User: The target is a DNA-binding protein from Bacillus.

Target sequence: MRMNITPELKKWLAQELMITKDVAALLGVSNARVKALVKEGRLIPIKSEEKCTIFLRSEVVILKEELRINRSKFMKKDPKDK

Starting antibody Fv: VH: QVQLQESGPGLVKPSETLSLTCTVSGFSISKYHMHWVRQAPGKGLEWLGVILPAVLAIYNTPFTSRLTISVDTSKNQFSLKLSSVTAADTAVYYCARSVIRAFDHWGQGTLVTVSS VL: EIVLTQSPDFQSVTPKEKVTITCRASQSINKSLHWYQQKPDQSPKLLIKHATTLESGIPSRFSGSGSGTDFTLTINSLEAEDAATYYCQQNIDFQATFGQGTKLEIK

In silico complex, binder last:
């Protein structure tokens, strides 16, 4: 990434970067479900190590809306989130 | 319903600045990653850059000195300015939206020719 | 820079046959690999996202596989309308790159 480190960038990073538990809280799912979404390719970390996985809020928010829409399509087959 | 439309001059003189606007409808650009991609005649696709929701732009490395991407959220538009153009910048220019790194919607593209 | 190398560059194929196009990444991109179809004078169209997920509205004869560095787009029972140029694309590091393209023609 080629950019200057400005106060605006630092503020954006502080608001935008999420760890797995932040993602789980935002999506209303378990940490295990977040890891499953990553394995399925449905969510892509910007950094992933064995014990440190970082995501962008702007992508998690989009996935949340996609999951909400898909959940409404499967109301008759509504399995509980795991 | 999701629509992206490029607009701007089709002919630009060498050394001048290429300037394009993408107008979108059916979604708010303030919530998506928005991109510019180009394709020289008979050639492949070349990614130019992205603007993220907090007006943060990331450019393809060779273009960092010449390229500016900016957004006007009130008009649901974002723009491209490429300075000091040469014939090598002749291409069809596309705007595109990404959802989790995939480009799910594209504009129709606009040909920009750099010629005297 | 992550380089994507497609194979083959060009293929002339008979309708109803199975077509396989490969994409190799210069470093691991996990499943962050996407496939596009582009017909002459048209914008690209997303076919497969995240290596294996079929985009809504895309015929089921298209499928994707792979993870890491080696990826495959498969067209089972080719149709005449599938004559196009196919591109793979990655954006795992916000420096998106495309493969050089694979042109399919119908015999």
């Amino acid at each position: 990434m080629r950019m200057n480190i400005t106060p605006e960038l630092k503020k954006w990073l502080a608001q935008e970067l999420m760890i797995t538990k932040d993602v789980a809280a935002l999506l209303g799912v378990s940490n295990a479900r977040v890891k499953a979404l990553v394995k399925e390719g449905r969510l892509i970390p910007i950094k992933s190590e064995e014990k440190c996985t970082i995501f962008l809020r702007s992508e998690v928010v989009i996935l949340k809306e996609e999951l909400r829409i898909n959940r409404s399509k499967f109301m008759k087959k509504d399995p509980k989130d795991k | 319903q999701v629509q992206l439309q490029e607009s701007g001059p089709g002919l630009v003189k060498p050394s001048e600045t290429l300037s394009l606007t993408c107008t979108v409808s059916g979604f708010s650009i303030s919530k998506y990653h928005m991109h510019w991609v180009r394709q020289a005649p008979g050639k492949g696709l070349e990614w130019l850059g992205v603007i993220l929701p907090a007006v943060l732009a990331i450019y393809n490395t060779p273009f960092t000195s010449r390229l500016t991407i900016s957004v006007d959220t009130s008009k649901n538009q974002f723009s491209l300015k490429l300075s000091s153009v040469t014939a090598a910048d002749t291409a069809v220019y596309y705007c595109a939206r990404s959802v989790i790194r995939a480009f799910d919607h594209w504009g129709q593209g606009t040909l920009v020719t750099v010629s005297s | 820079e992550i380089v994507l190398t497609q194979s083959p560059d060009f293929q002339s194929v008979t309708p109803k046959e199975k077509v396989t196009i490969t994409c190799r990444a210069s470093q691991s991109i996990n499943k962050s690999l996407h496939w596009y179809q582009q017909k002459p004078d048209q914008s690209p169209k997303l076919l497969i996202k995240h290596a294996t997920t079929l985009e809504s509205g895309i015929p089921s004869r298209f499928s994707g596989s792979g993870s890491g560095t080696d990826f495959t787009l498969t067209i089972n029972s080719l149709e005449a309308e599938d004559a196009a140029t196919y591109y793979c694309q990655q954006n795992i590091d916000f420096q998106a790159t495309f493969g050089q393209g694979t042109k399919l023609e119908i015999k």

All structures and outcomes here come from comparing computed predictions, and none is measured.

The first trial is H:R101L, with each chain numbered sequentially, H: and L: marking the antibody's heavy and light chains, and target residues unprefixed. This CDR-H3 arginine forms a salt bridge with E59, hydrogen-bonds to the I44 backbone and rests against both. Would ordering the edit give me a better predicted binder?

Advisor: No, a far worse one, with no reliable placement on the target. Leucine supplies neither the positive charge nor the side-chain hydrogen bond, so it probably removes a polar anchor.

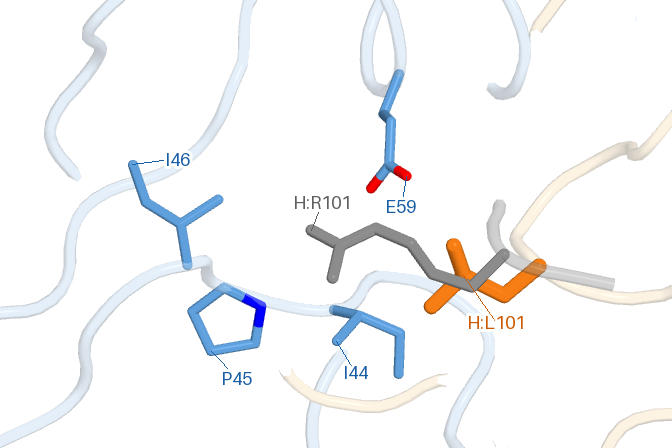
H:R101L is shown with the old side chain in gray, the new one in orange, and target residues I44, P45, I46 and E59 in blue. The close-ups each come from a single predicted structure, whose polar contacts are dashed; a bond that most other predictions lack is treated as absent in the text.

User: In CDR-H2, H:P53 lies against S58. Does H:P53Q improve predicted recognition of the target?

Advisor: Yes, predicted recognition improves, and this becomes the parent, the design that further edits build on. Glutamine hydrogen-bonds to E16 and S58 while touching W12 and S58. H:V55 takes over from H:A54 against W12, H:I100 reaches I62, and L:K31 meets G41. The flexible amide likely satisfies polar groups that proline cannot.

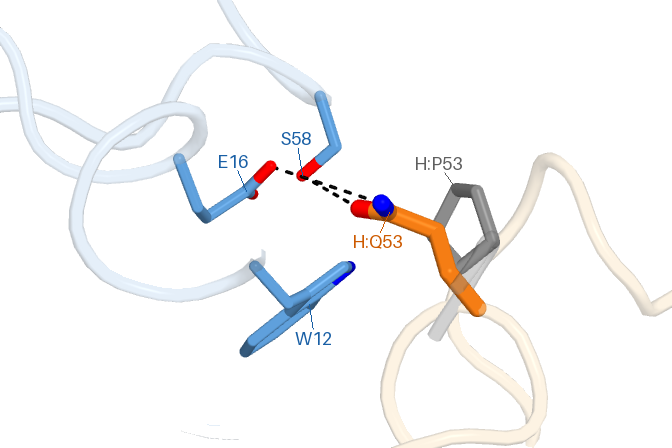
H:P53Q is shown with target residues W12, E16 and S58.

User: Next, H:Y32V in CDR-H1 comes with L:K31L in CDR-L1. The tyrosine touches I62, and the lysine G41. Is the target expected to be held more firmly than by the parent?

Advisor: No, less firmly, by prediction. H:V32 has no stable target contact, although L:L31 touches E40 and G41. Packing also disappears between H:I100 and I44, and between L:H50 and G41. Valine may be too short to reach I62, but either edit could be responsible.

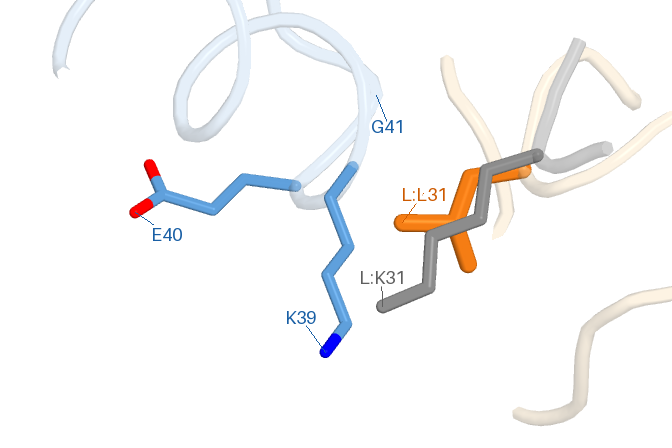
L:K31L is shown with target residues K39, E40 and G41.

User: H:H33 in CDR-H1 hydrogen-bonds to S58 and leans on E59, while L:S32 in CDR-L1 grazes I44. Would H:H33L with L:S32L give me a better predicted binder?

Advisor: No, a much worse one, and the modelled complex becomes uncertain. Leucine cannot replace histidine's hydrogen bond, which is a plausible cause, though added bulk near I44 could also matter.

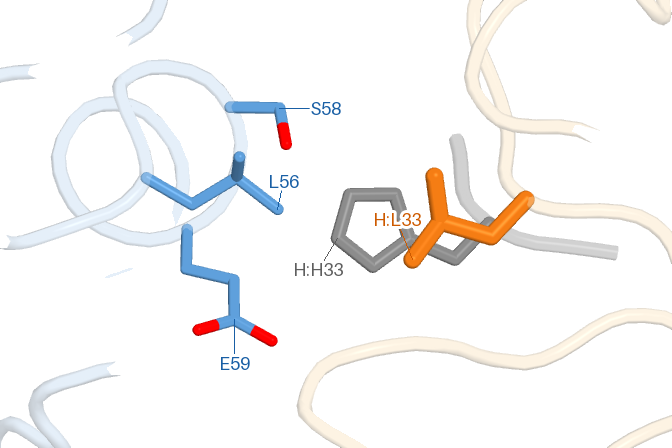
H:H33L is shown with target residues L56, S58 and E59.

User: H:Q53 bonds to E16 and S58 and touches W12. Does H:Q53W improve modelled recognition?

Advisor: No, modelled recognition worsens sharply, leaving no dependable binding arrangement. Tryptophan is probably too bulky here, and it cannot reproduce the amide's ability to both donate and accept hydrogen bonds.

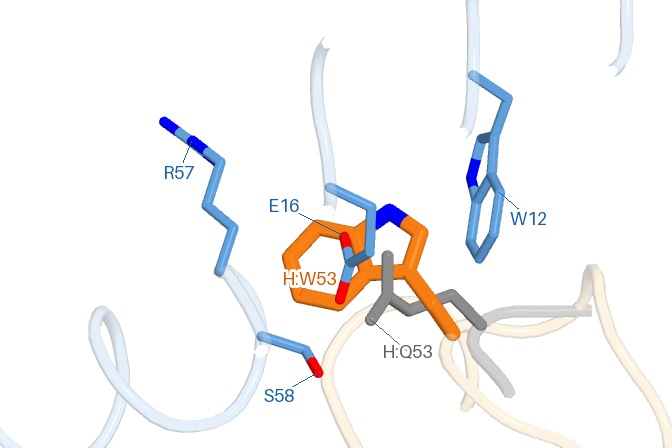
H:Q53W is shown with target residues W12, E16, R57 and S58.

User: H:A57 in CDR-H2 has no consistent contact with the target. Is H:A57T predicted to make binding firmer?

Advisor: No, predicted binding is about as firm, so the parent stays. Threonine finds no lasting partner either, suggesting that this position lies outside the working interface.

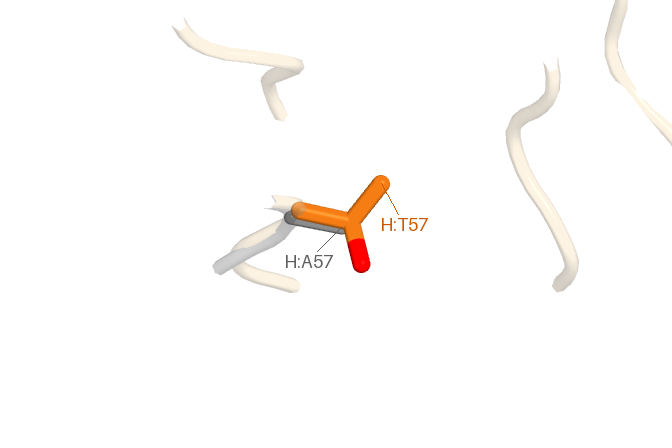
H:A57T is shown with no target residue close enough to draw.

User: H:V99 in CDR-H3 sits against I62. Would ordering H:V99L give me a better predicted binder than I have now?

Advisor: Yes, a better one, and the edit is carried forward. Leucine touches the same I62, so the contacts alone do not explain the gain. Its longer reach may fit that hydrophobic side chain more snugly.

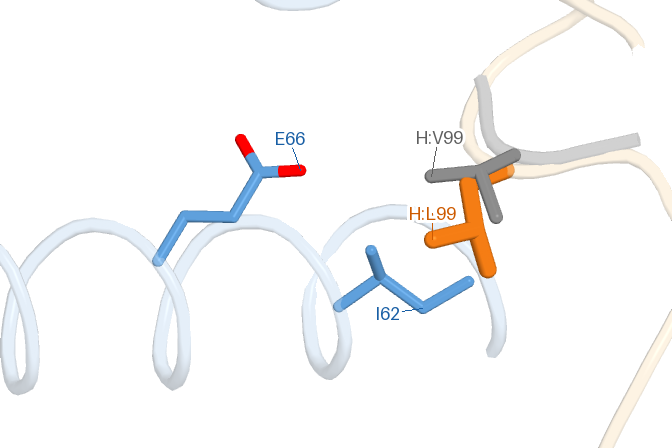
H:V99L is shown with target residues I62 and E66.

User: H:L52 in CDR-H2 rests on W12. Does H:L52W confer better predicted recognition?

Advisor: No, predicted recognition is far worse, and the antibody has no convincing placement. The large indole may crowd W12 and displace neighboring loop residues from their partners.

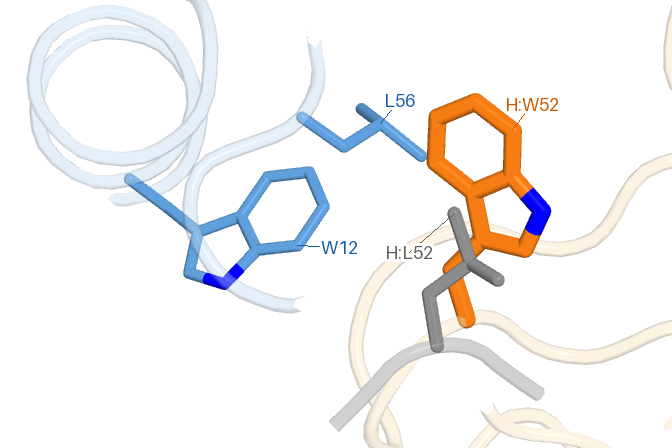
H:L52W is shown with target residues W12 and L56.

User: H:Y32 lies against I62, and L:S32 only brushes I44. Are H:Y32R and L:S32G together expected to hold the target more firmly?

Advisor: Yes, more firmly in the prediction, and both edits enter the parent. H:R32 just skims I62, as L:G32 does I44, but H:R101 gains a hydrogen bond to the P45 backbone. The benefit may be indirect, with CDR-H3 settling more favorably, and neither edit can be credited alone.

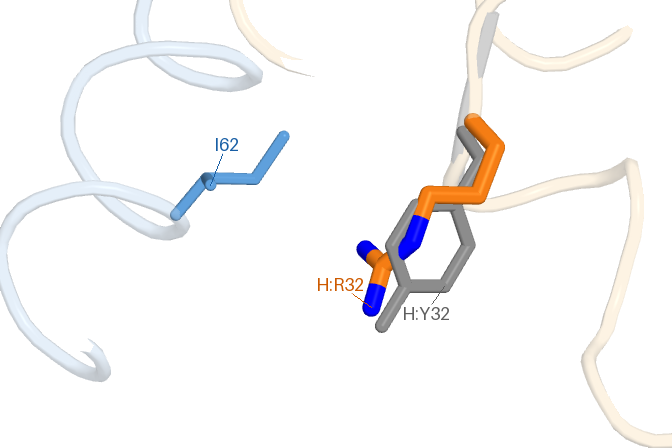
H:Y32R is shown with target residue I62.

User: H:R32 now grazes I62, and H:V55 in CDR-H2 touches W12. Would H:R32G with H:V55Y give me a better predicted binder?

Advisor: No, a worse one. H:Y55 reaches target residue L9 as well as W12, but H:G32 keeps no regular contact. H:Q53 also loses W12, and H:I100 loses I44. The added contact seems not to repay the disturbed packing, whichever edit disturbs it.

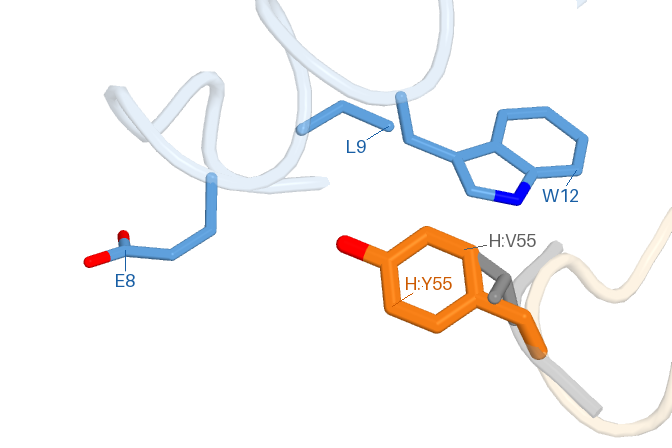
H:V55Y is shown with target residues E8, L9 and W12.

User: H:R101 bonds to the backbones of I44 and P45, lies against I44 and E59, and pairs with the charge of E59. Does H:R101G improve computed recognition?

Advisor: No, computed recognition worsens greatly, and no trustworthy complex emerges. Glycine removes the whole side chain. Together with the leucine result, this suggests that arginine's reach and charged tip are central.

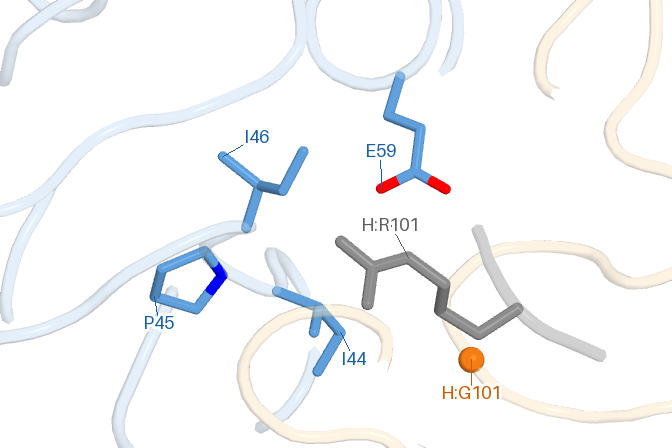
H:R101G is shown with target residues I44, P45, I46 and E59.

User: H:R101H replaces that same link to I44, P45 and E59. It comes with L:H50K in CDR-L2, where histidine touches G41 and hydrogen-bonds to its backbone. Is the predicted hold firmer than the parent's?

Advisor: No, the predicted hold is far weaker, and the binding geometry is unresolved. Histidine is shorter than arginine and mostly neutral, so it likely serves E59 poorly. That fits the other H:R101 replacements, while the separate effect of L:H50K is unknown.

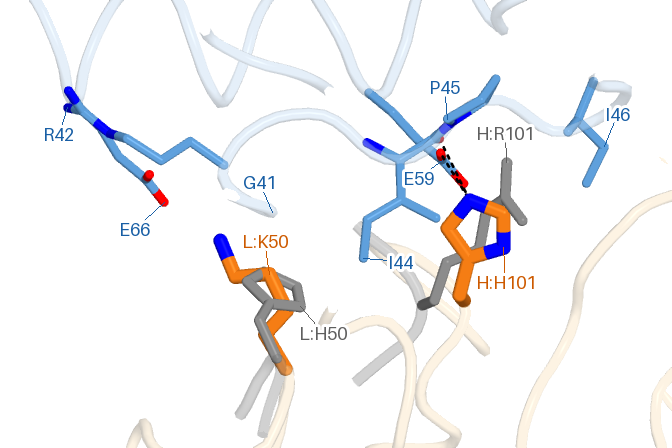
H:R101H and L:H50K are shown with target residues including G41, I44, P45 and E59.

User: H:Q53 engages W12, E16 and S58, and H:L99 meets I62. Would H:Q53P with H:L99I give me a better predicted binder?

Advisor: No, a far worse one. Proline touches only S58, the glutamine's hydrogen bonds vanish, and H:V55 leaves W12. H:I99 still meets I62, which H:R32 now contacts more fully. Undoing the earlier glutamine gain probably accounts for some of the drop, but isoleucine's different branching may contribute.

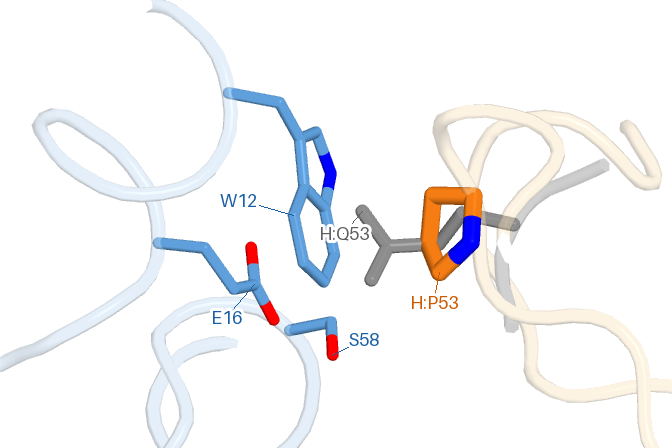
H:Q53P is shown with target residues W12, E16 and S58.

User: H:R32 brushes I62, while H:L56 in CDR-H2 nestles against M3 and W12. Do H:R32N and H:L56F improve predicted recognition?

Advisor: No, predicted recognition worsens. H:F56 keeps the same partners, and H:N32 has no persistent contact. So small a change in contacts does not clearly explain the result; the ring's shape or the loss of arginine could be involved.

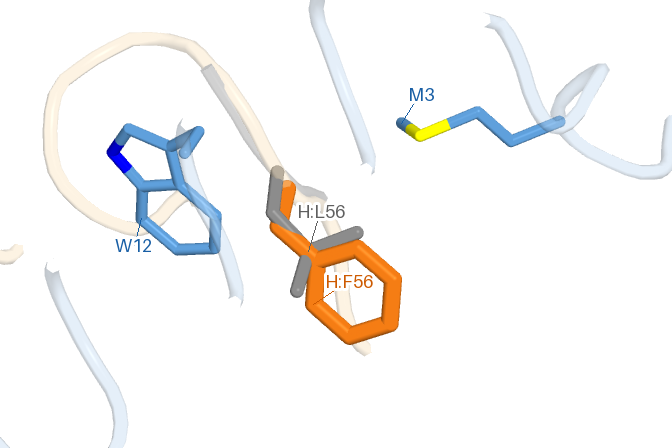
H:L56F is shown with target residues M3 and W12.

User: H:R32F replaces the arginine skimming I62, and H:Q53H replaces the glutamine engaging W12, E16 and S58. Is this pair expected to bind more firmly than the parent?

Advisor: No, it is expected to bind much less firmly, with no well-defined position on the target. Histidine's shorter, stiffer side chain may miss the glutamine's hydrogen bonds, although the phenylalanine could share the blame.

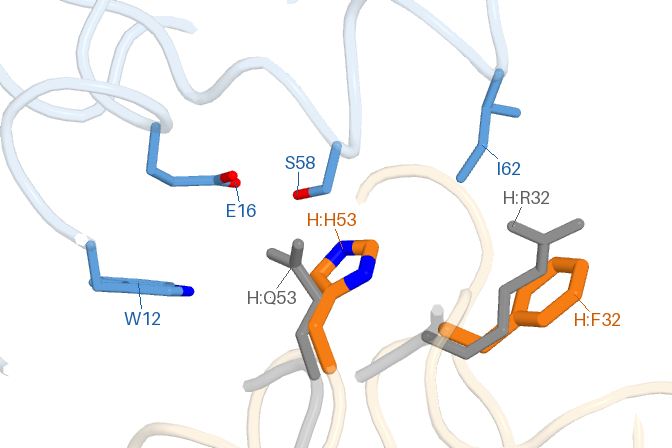
H:Q53H and H:R32F are shown with target residues W12, E16, S58 and I62.

User: Which design comes out best overall?

Advisor: The one carrying H:P53Q, H:V99L, H:Y32R and L:S32G. It is predicted to be far better than the start, with moderate confidence in its interface.

Final sequence: VH: QVQLQESGPGLVKPSETLSLTCTVSGFSISKRHMHWVRQAPGKGLEWLGVILQAVLAIYNTPFTSRLTISVDTSKNQFSLKLSSVTAADTAVYYCARSLIRAFDHWGQGTLVTVSS VL: EIVLTQSPDFQSVTPKEKVTITCRASQSINKGLHWYQQKPDQSPKLLIKHATTLESGIPSRFSGSGSGTDFTLTINSLEAEDAATYYCQQNIDFQATFGQGTKLEIK

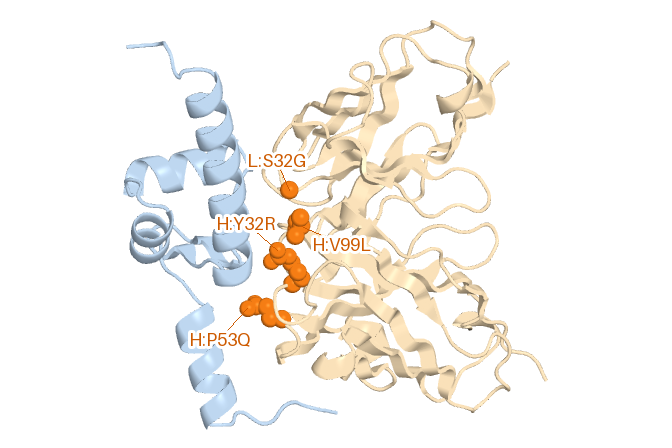
The final complex is shown with the target in pale blue, the binder in pale orange, and side chains that differ from the start as orange spheres.

User: What does this target want from a binder?

Advisor: The predictions favor precise polar anchors surrounded by medium-sized hydrophobic side chains. The clearest anchors are H:R101, whose long, charged side chain reaches E59 and the I44 and P45 backbones, and H:Q53, whose amide links E16 and S58. H:H33 and L:H50 add hydrogen bonds to S58 and the G41 backbone, respectively, though no trial isolates either.

Around them, H:L52, H:V55 and H:L56 cover W12, while H:L99, favored over valine, joins H:I100 against I62. On the light chain, L:K31 meets E40 and G41, L:I92 meets I44, and L:F94 meets target residues I46 and L56. H:R32 and L:G32 are favored as a pair.

The predictions argue against replacing either main anchor or trading hydrogen bonds for hydrophobic bulk. They also discourage larger aromatic residues around W12, clearly for H:L52W and H:Q53W, and more tentatively for H:V55Y and H:L56F, which appear only alongside other edits.